# Nanobody mutations at the interface with a Flavobacterium DUF2805 protein

The target was a DUF2805 domain-containing protein from Flavobacterium.

Target sequence: MRKSKRPEISSAQTARVKKLALEERNPFEAIKKEFGFSEQEIIEIMKTLLKPDPFEVWRKKAVAAKPKPKAPKIDDFDEDLDGKYYIKNKF

Starting nanobody, numbered sequentially rather than by an antibody scheme: QVQLVESGGGLVQAGGSLRLSCAASGSIAGYDVTGWYRQAPGKQRELVAAIIKSGVLIYADSVKGRFTLSRDNAKNTVYLQMNSLKPEDTAVYYCNVRDDYGYWGQGTQVTVSS

In silico complex, binder last:
Amino acid sequence: MRKSKRPEISSAQTARVKKLALEERNPFEAIKKEFGFSEQEIIEIMKTLLKPDPFEVWRKKAVAAKPKPKAPKIDDFDEDLDGKYYIKNKF
Amino acid sequence: QVQLVESGGGLVQAGGSLRLSCAASGSIAGYDVTGWYRQAPGKQRELVAAIIKSGVLIYADSVKGRFTLSRDNAKNTVYLQMNSLKPEDTAVYYCNVRDDYGYWGQGTQVTVSS
Repeated sequence: MRKSKRPEISSAQTARVKKLALEERNPFEAIKKEFGFSEQEIIEIMKTLLKPDPFEVWRKKAVAAKPKPKAPKIDDFDEDLDGKYYIKNKF
Repeated sequence: QVQLVESGGGLVQAGGSLRLSCAASGSIAGYDVTGWYRQAPGKQRELVAAIIKSGVLIYADSVKGRFTLSRDNAKNTVYLQMNSLKPEDTAVYYCNVRDDYGYWGQGTQVTVSS
């Protein structure tokens, strides 16, 4: 994948990336496993698929889901992952 | 901040070709995404073609094989070569670059007559 200067992905592949990104508990790991994209490449692909506000909501959730040291917490669910919205696209 | 100016649109018969250009006022090489979107009347803006920083190209299914995105970083210019045009390609085409924010040109009209 990385040896080509201009690899292409199809609409079916971007739809698959989007599905994994939105549905998987560990989206970066899932997409890396299936496609071999780096975390930064996944972020950039998702920028082509999501407007800024939904992208930030997704990104916060995806980053929070990355593997972490085991946590003993029981019910520390936090709604901060919903993200704050802004109208950042001035068009 | 960067300013983007599209050109190359116009009226063309089905089966024809157009080449769109997007001239940027400054460097575009550092943006996460560079590409083209389009919006037909009454429809949402949709991705046509994009290149991400690593060089991966993304094409909408409807244009794959017919449209080619290229970039000349020395000229701060992005191109969209559009071949085998169809009436359903009729839209305003917008150049876009994105990092945290997106920057857009004013758009160029492409009209494909049957």

All structures and binding effects described here came from computation, not from experiment.

## CDR2 and CDR3 contacts

The first step applied I52T/R98H to the binder. In CDR2, I52 had rested against target E41 and E44. In CDR3, R98 had hydrogen-bonded to the backbone of target K47 and L50 and lain against K47 and P52. With I52T/R98H, the binder was predicted to grip the target less well than the starting design, which remained the current lead. T52 hydrogen-bonded to E44 but left E41, and H98 only touched K47. The lost backbone bonds may have mattered, but the mutations' effects could not be separated.

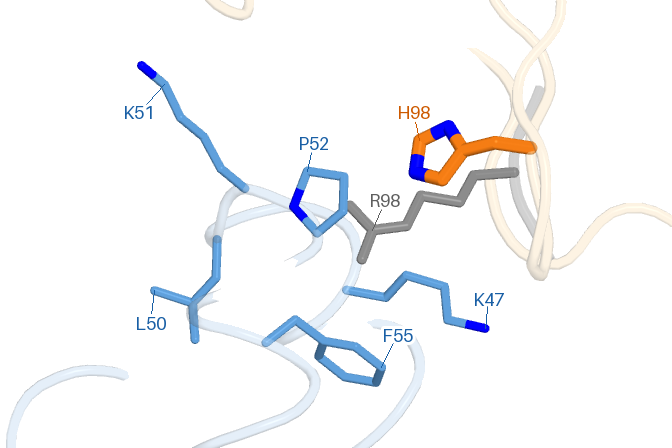
R98H beside target K47, L50, K51, P52 and F55, with the old side chain in gray, the new one in orange and target residues in blue. In every panel, a dashed line is a polar contact in that particular model; the text goes by what most predictions agree on, which may be fewer bonds.

The next step, R98G, removed that same arginine side chain and changed nothing else. In the R98G variant, the binder's predicted hold was far weaker. No reliable bound arrangement emerged, so new contacts could not be assigned. Glycine has no side chain to reach the target backbone, which suggested that the arginine helped to anchor the complex.

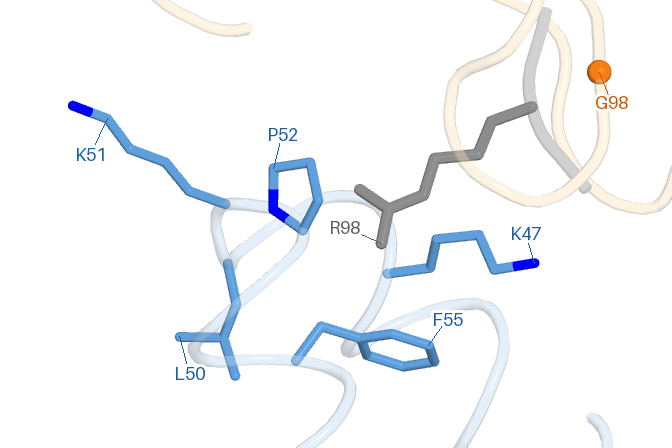
R98G with target K47, L50, K51, P52 and F55.

I58D changed a CDR2 isoleucine that had nestled against target I9, I45 and T48. Our model estimated that I58D greatly diminished binding, and it could not place the variant with confidence. A charged carboxylate is costly to remove from water and probably suited this largely nonpolar patch poorly.

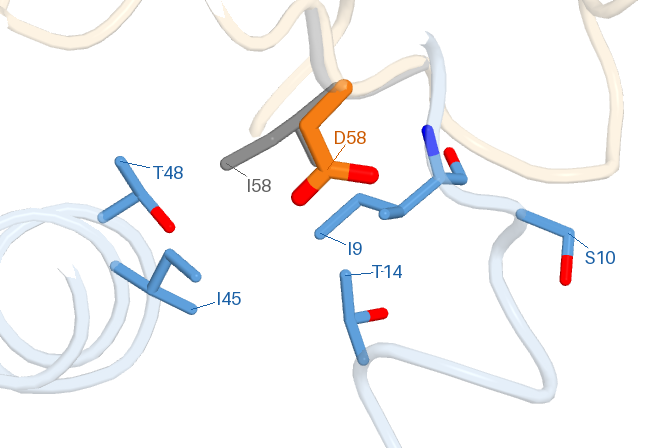
I58D, with the variant laid onto the earlier design's pose, near target I9, S10, T14, I45 and T48.

S54A/R98Y again replaced the arginine, along with a CDR2 serine that had touched and hydrogen-bonded to target E41. Carrying S54A/R98Y, the binder was expected to attach far less firmly. A54 still touched E41 and its backbone bonded to target E44, while Y98 contacted only K47. Both positions had lost their original hydrogen bonds, and either could have contributed.

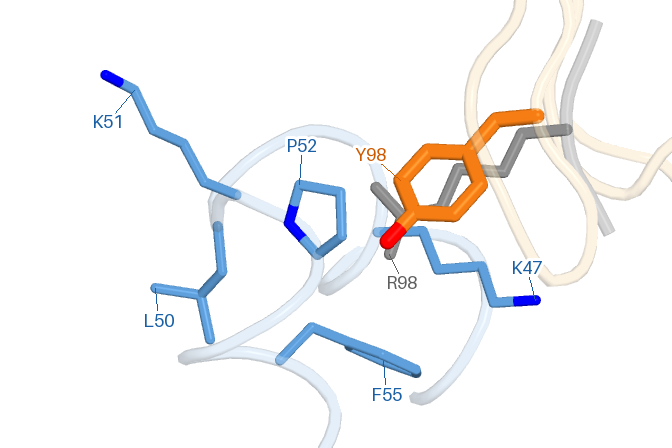
R98Y with target K47, L50, K51, P52 and F55.

## The CDR3 loop

Y101R replaced a CDR3 tyrosine that had made no consistent contact with the target. For the Y101R variant, we expected stronger binding than the current lead's, and it became the new lead. R101 formed no lasting contact either, although binder framework residue D61 gained a hydrogen bond to the backbone of target S11. The local contacts did not explain the gain, which may have reflected a change in loop shape or overall charge.

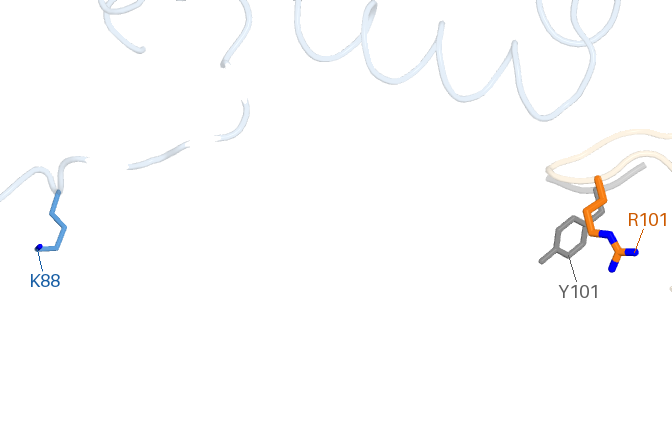
Y101R with target K88.

D99G was then made on the Y101R lead, at a residue whose backbone had hydrogen-bonded to target K47. With D99G, the binder was modelled as gripping the target less well, and the mutation was dropped. G99 kept that bond, but binder Y59 lost the backbone pairing with target I9 and S11 that it had in the current lead. The flexibility of glycine may have loosened CDR3 and shifted the binder as a whole.

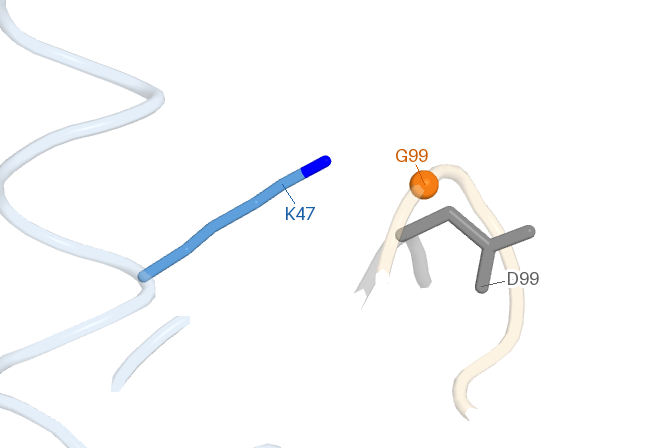
D99G with target K47.

## The target's helical face and N-terminal strand

D32R/A50N altered CDR1 and CDR2 together. Binder D32 had formed a salt bridge with target K47 while lying against the similarly charged E44, and A50 had just grazed target T48. In the D32R/A50N variant, the computed hold on the target was weaker. R32 made a salt bridge with E44 but now sat near the positive K47, and N50 found no stable partner. Binder V33 also lost contact with E44 and T48. The charge reversal appeared to trade one repulsion for another, though N50 may have shared in the loss.

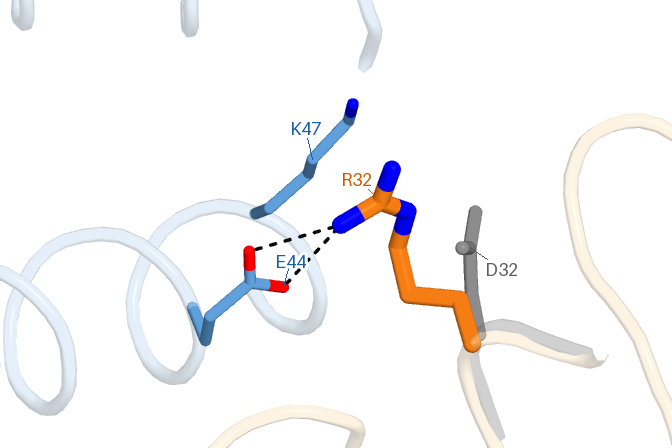
D32R with target E44 and K47, with the old binder laid onto the new pose.

V56L/R98Y enlarged a CDR2 valine that had touched target P7 and I9, and replaced the arginine bonded to the backbone of target K47 and L50. Our model estimated that V56L/R98Y sharply diminished binding. L56 added contacts with target E8, F37 and I45, whereas Y98 again touched only K47. The wider packing apparently did not make up for the missing arginine, but the leucine's own effect remained unknown.

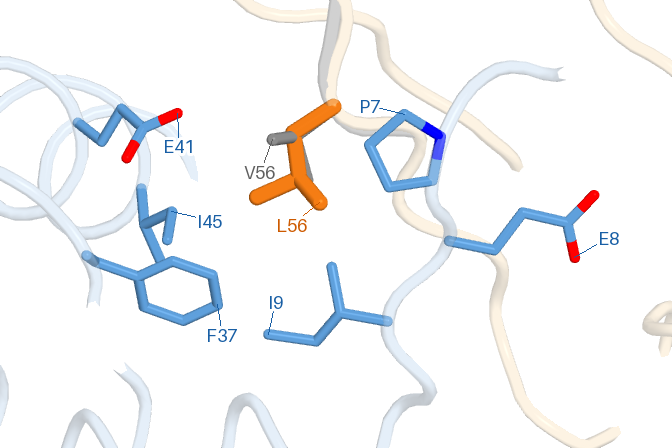
V56L with target P7, E8, I9, F37, E41 and I45.

R98L put a nonpolar side chain in place of the arginine spanning target K47, L50 and P52. Carrying R98L, the binder was predicted to attach much less firmly. L98 lay against K47 but had no side-chain donor for the target backbone, and binder Y59 lost its pairing with target I9 and S11. Nonpolar contact alone seemed unable to replace the guanidinium group.

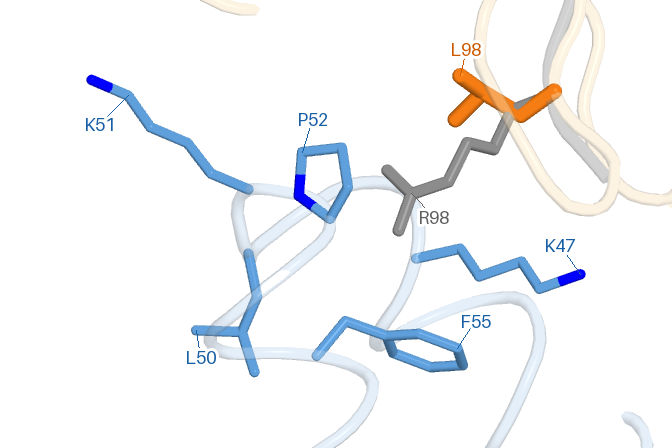
R98L with target K47, L50, K51, P52 and F55.

D32Y replaced the aspartate that had sat against target E44 and paired with K47. For the D32Y variant, we expected binding to be far weaker than the current lead's. The model found no dependable placement for it. Tyrosine would remove the repulsion with E44, but it would also give up the salt bridge and add a bulky ring, which probably cost more.

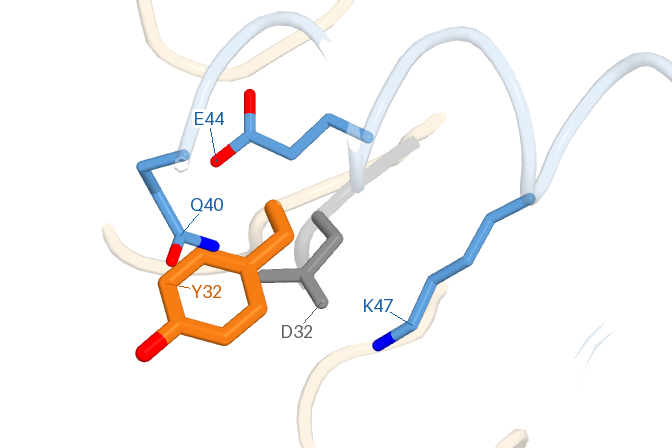
D32Y with target Q40, E44 and K47.

R98T placed a short polar residue where arginine had reached the backbone of target K47 and L50. With R98T, the binder was predicted to grip the target less well. T98 only brushed K47, and binder Y37 and Y59 lost their hydrogen bonds to the target backbone. Threonine was probably too short to stand in for arginine. The contacts did not show why the penalty was smaller than for glycine or leucine.

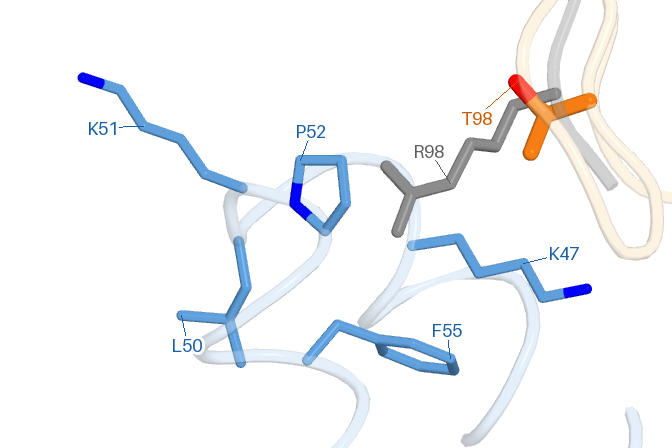
R98T with target K47, L50, K51, P52 and F55.

Y59V changed a CDR2 tyrosine that had touched target E8 and paired through its backbone with I9 and S11. In the Y59V variant, the predicted hold was essentially unchanged, and the current lead kept its tyrosine. V59 preserved all of these contacts. The position appeared to work mainly through its backbone, and valine is well suited to the extended shape that strand pairing requires.

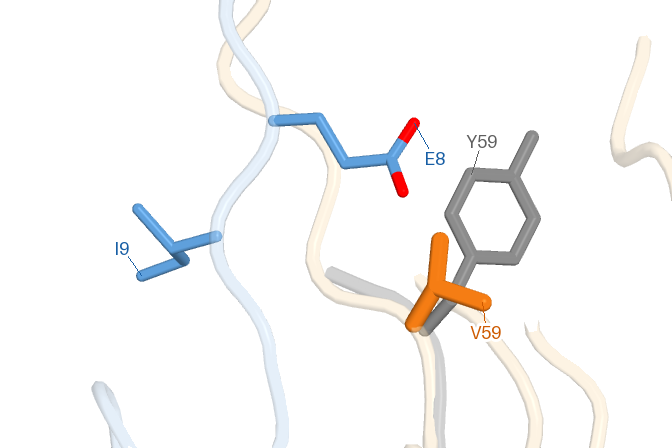
Y59V with target E8 and I9.

## CDR residues around the target's Q40 to F55 segment

G30R/G102E added charged side chains to CDR1 and CDR3, at glycines that had made no regular contact with the target. Our model estimated that G30R/G102E boosted binding, and both mutations joined Y101R in the current lead. R30 had no persistent partner, but E102 settled against target P52 and binder D100 gained a salt bridge with target K47. Binder Y37 lost its bond to the backbone of target T48. Closer engagement of CDR3 was a plausible cause, although neither mutation was tested alone.

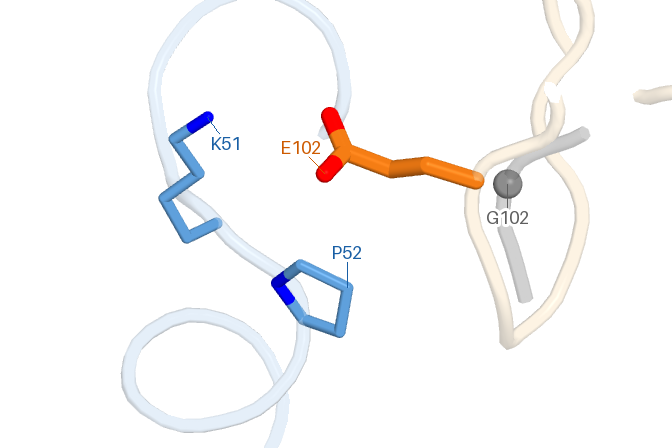
G102E with target K51 and P52.

I52Y/V56L enlarged CDR2 residues that had lain against target E41 and E44 (I52) and target P7 and I9 (V56). Carrying I52Y/V56L, the binder was expected to attach far less firmly. Y52 moved from E41 toward target I45 and T48, hydrogen-bonding to the latter, and L56 reached E41. Binder S54 gained bonds to E44, but binder D32, V33 and K53 lost their contacts with it. The combined bulk may have disturbed the fit against the helix.

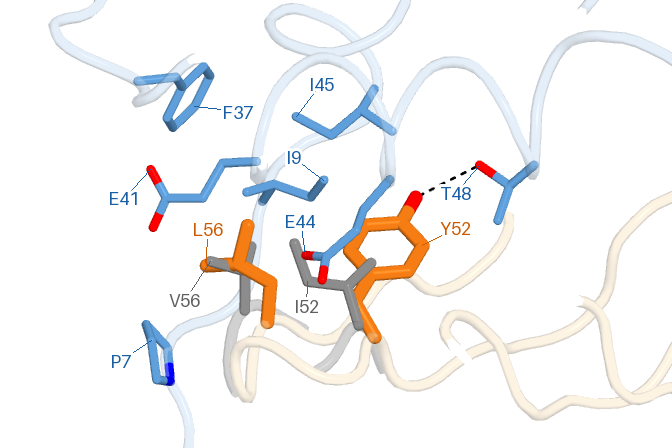
V56L and I52Y with target P7, I9, F37, E41, E44, I45 and T48.

K53F/R98W introduced aromatic rings at a CDR2 lysine whose backbone had bonded to target E44, and at the arginine bonded to target K47 and L50. For the K53F/R98W variant, we expected much weaker binding than the current lead's. F53 kept the backbone bond, and W98 covered target K47, P52 and F55. However, the arginine's hydrogen bonds were gone, as was the salt bridge from binder D100 to K47. This fitted the other replacements of R98, although a cost from F53 could not be excluded.

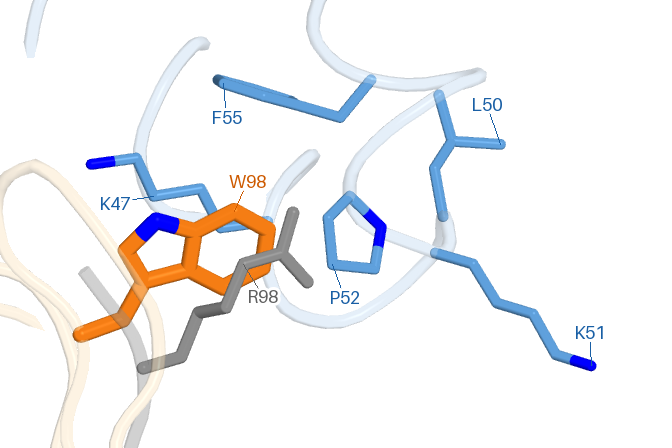
R98W with target K47, L50, K51, P52 and F55.

D32Y was tried again, now on the G30R/Y101R/G102E lead, where the aspartate still touched target E44 and paired with K47. With D32Y, the binder was predicted to grip the target far less well. Once more, no trustworthy complex was obtained. The added CDR3 contacts apparently could not offset the exchange of a small acidic residue for a large aromatic one.

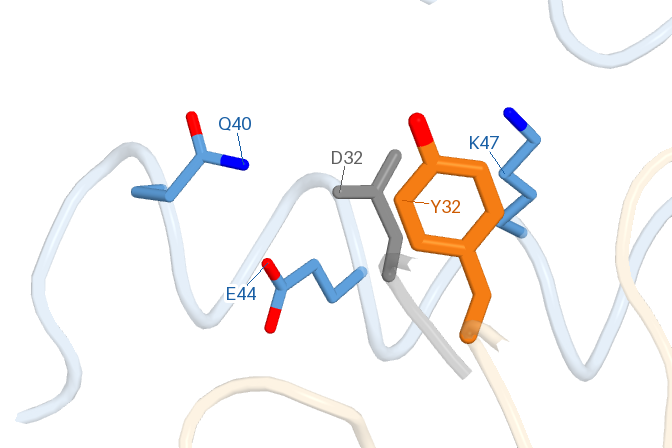
D32Y with target Q40, E44 and K47.

S54R replaced the CDR2 serine that had touched and hydrogen-bonded to target E41. In the S54R variant, the binder's predicted hold was stronger, and the mutation was kept. R54 lay along target Q40, E41 and E44, forming a salt bridge and a backbone hydrogen bond with E44. Binder I52 reached target I45 and binder D61 bonded to target S10, while some hydrogen bonding to target S11 was lost. A long, positive side chain probably complemented this acidic stretch of helix better than serine had.

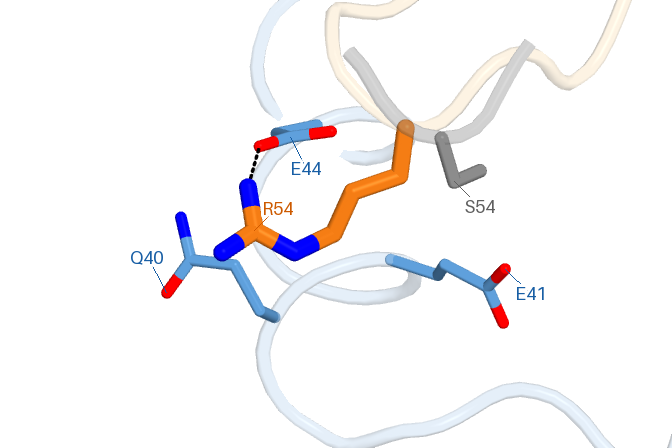
S54R with target Q40, E41 and E44.

## The complete interface

The best design overall carried G30R/S54R/Y101R/G102E. It was predicted to bind far better than the starting nanobody, and its interface was modelled with confidence.

Final sequence: QVQLVESGGGLVQAGGSLRLSCAASGSIARYDVTGWYRQAPGKQRELVAAIIKRGVLIYADSVKGRFTLSRDNAKNTVYLQMNSLKPEDTAVYYCNVRDDREYWGQGTQVTVSS

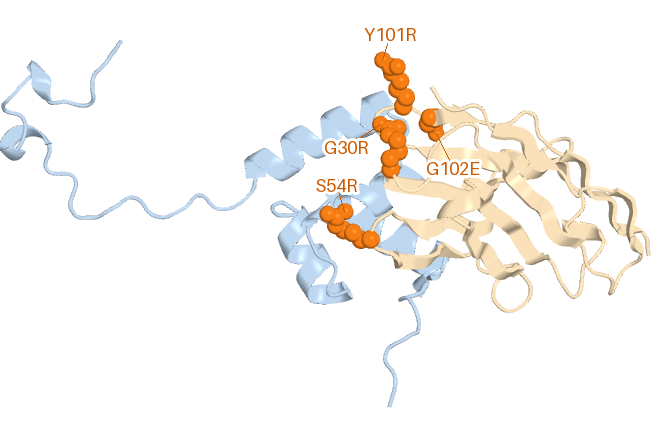
The whole final complex, with the target in pale blue, the binder in pale orange and the side chains that differ from the start as orange spheres.

The predictions favored arginine at binder position 98, long enough to donate hydrogen bonds to the backbone of target K47 and L50. Every variant lacking it scored below its parent, whether the replacement was small, aliphatic or aromatic. They also favored acidic residues facing the target's lysines: in the final model, binder D32 and D100 paired with K47, and binder E102 with K51. The acidic patch at target E41 and E44 suited arginine at binder position 54. R101 was favored for reasons the contacts did not reveal, and R30 only in combination with E102.

Along the target's N-terminal strand, the predictions favored backbone pairing through binder positions 57 and 59, with either tyrosine or valine at 59. Between them, a nonpolar residue such as I58 suited target I9 and T48. The changes to avoid, according to the model, were the loss of R98, an acid at position 58, tyrosine at 32, glycine at 99 and the joint enlargement of 52 and 56.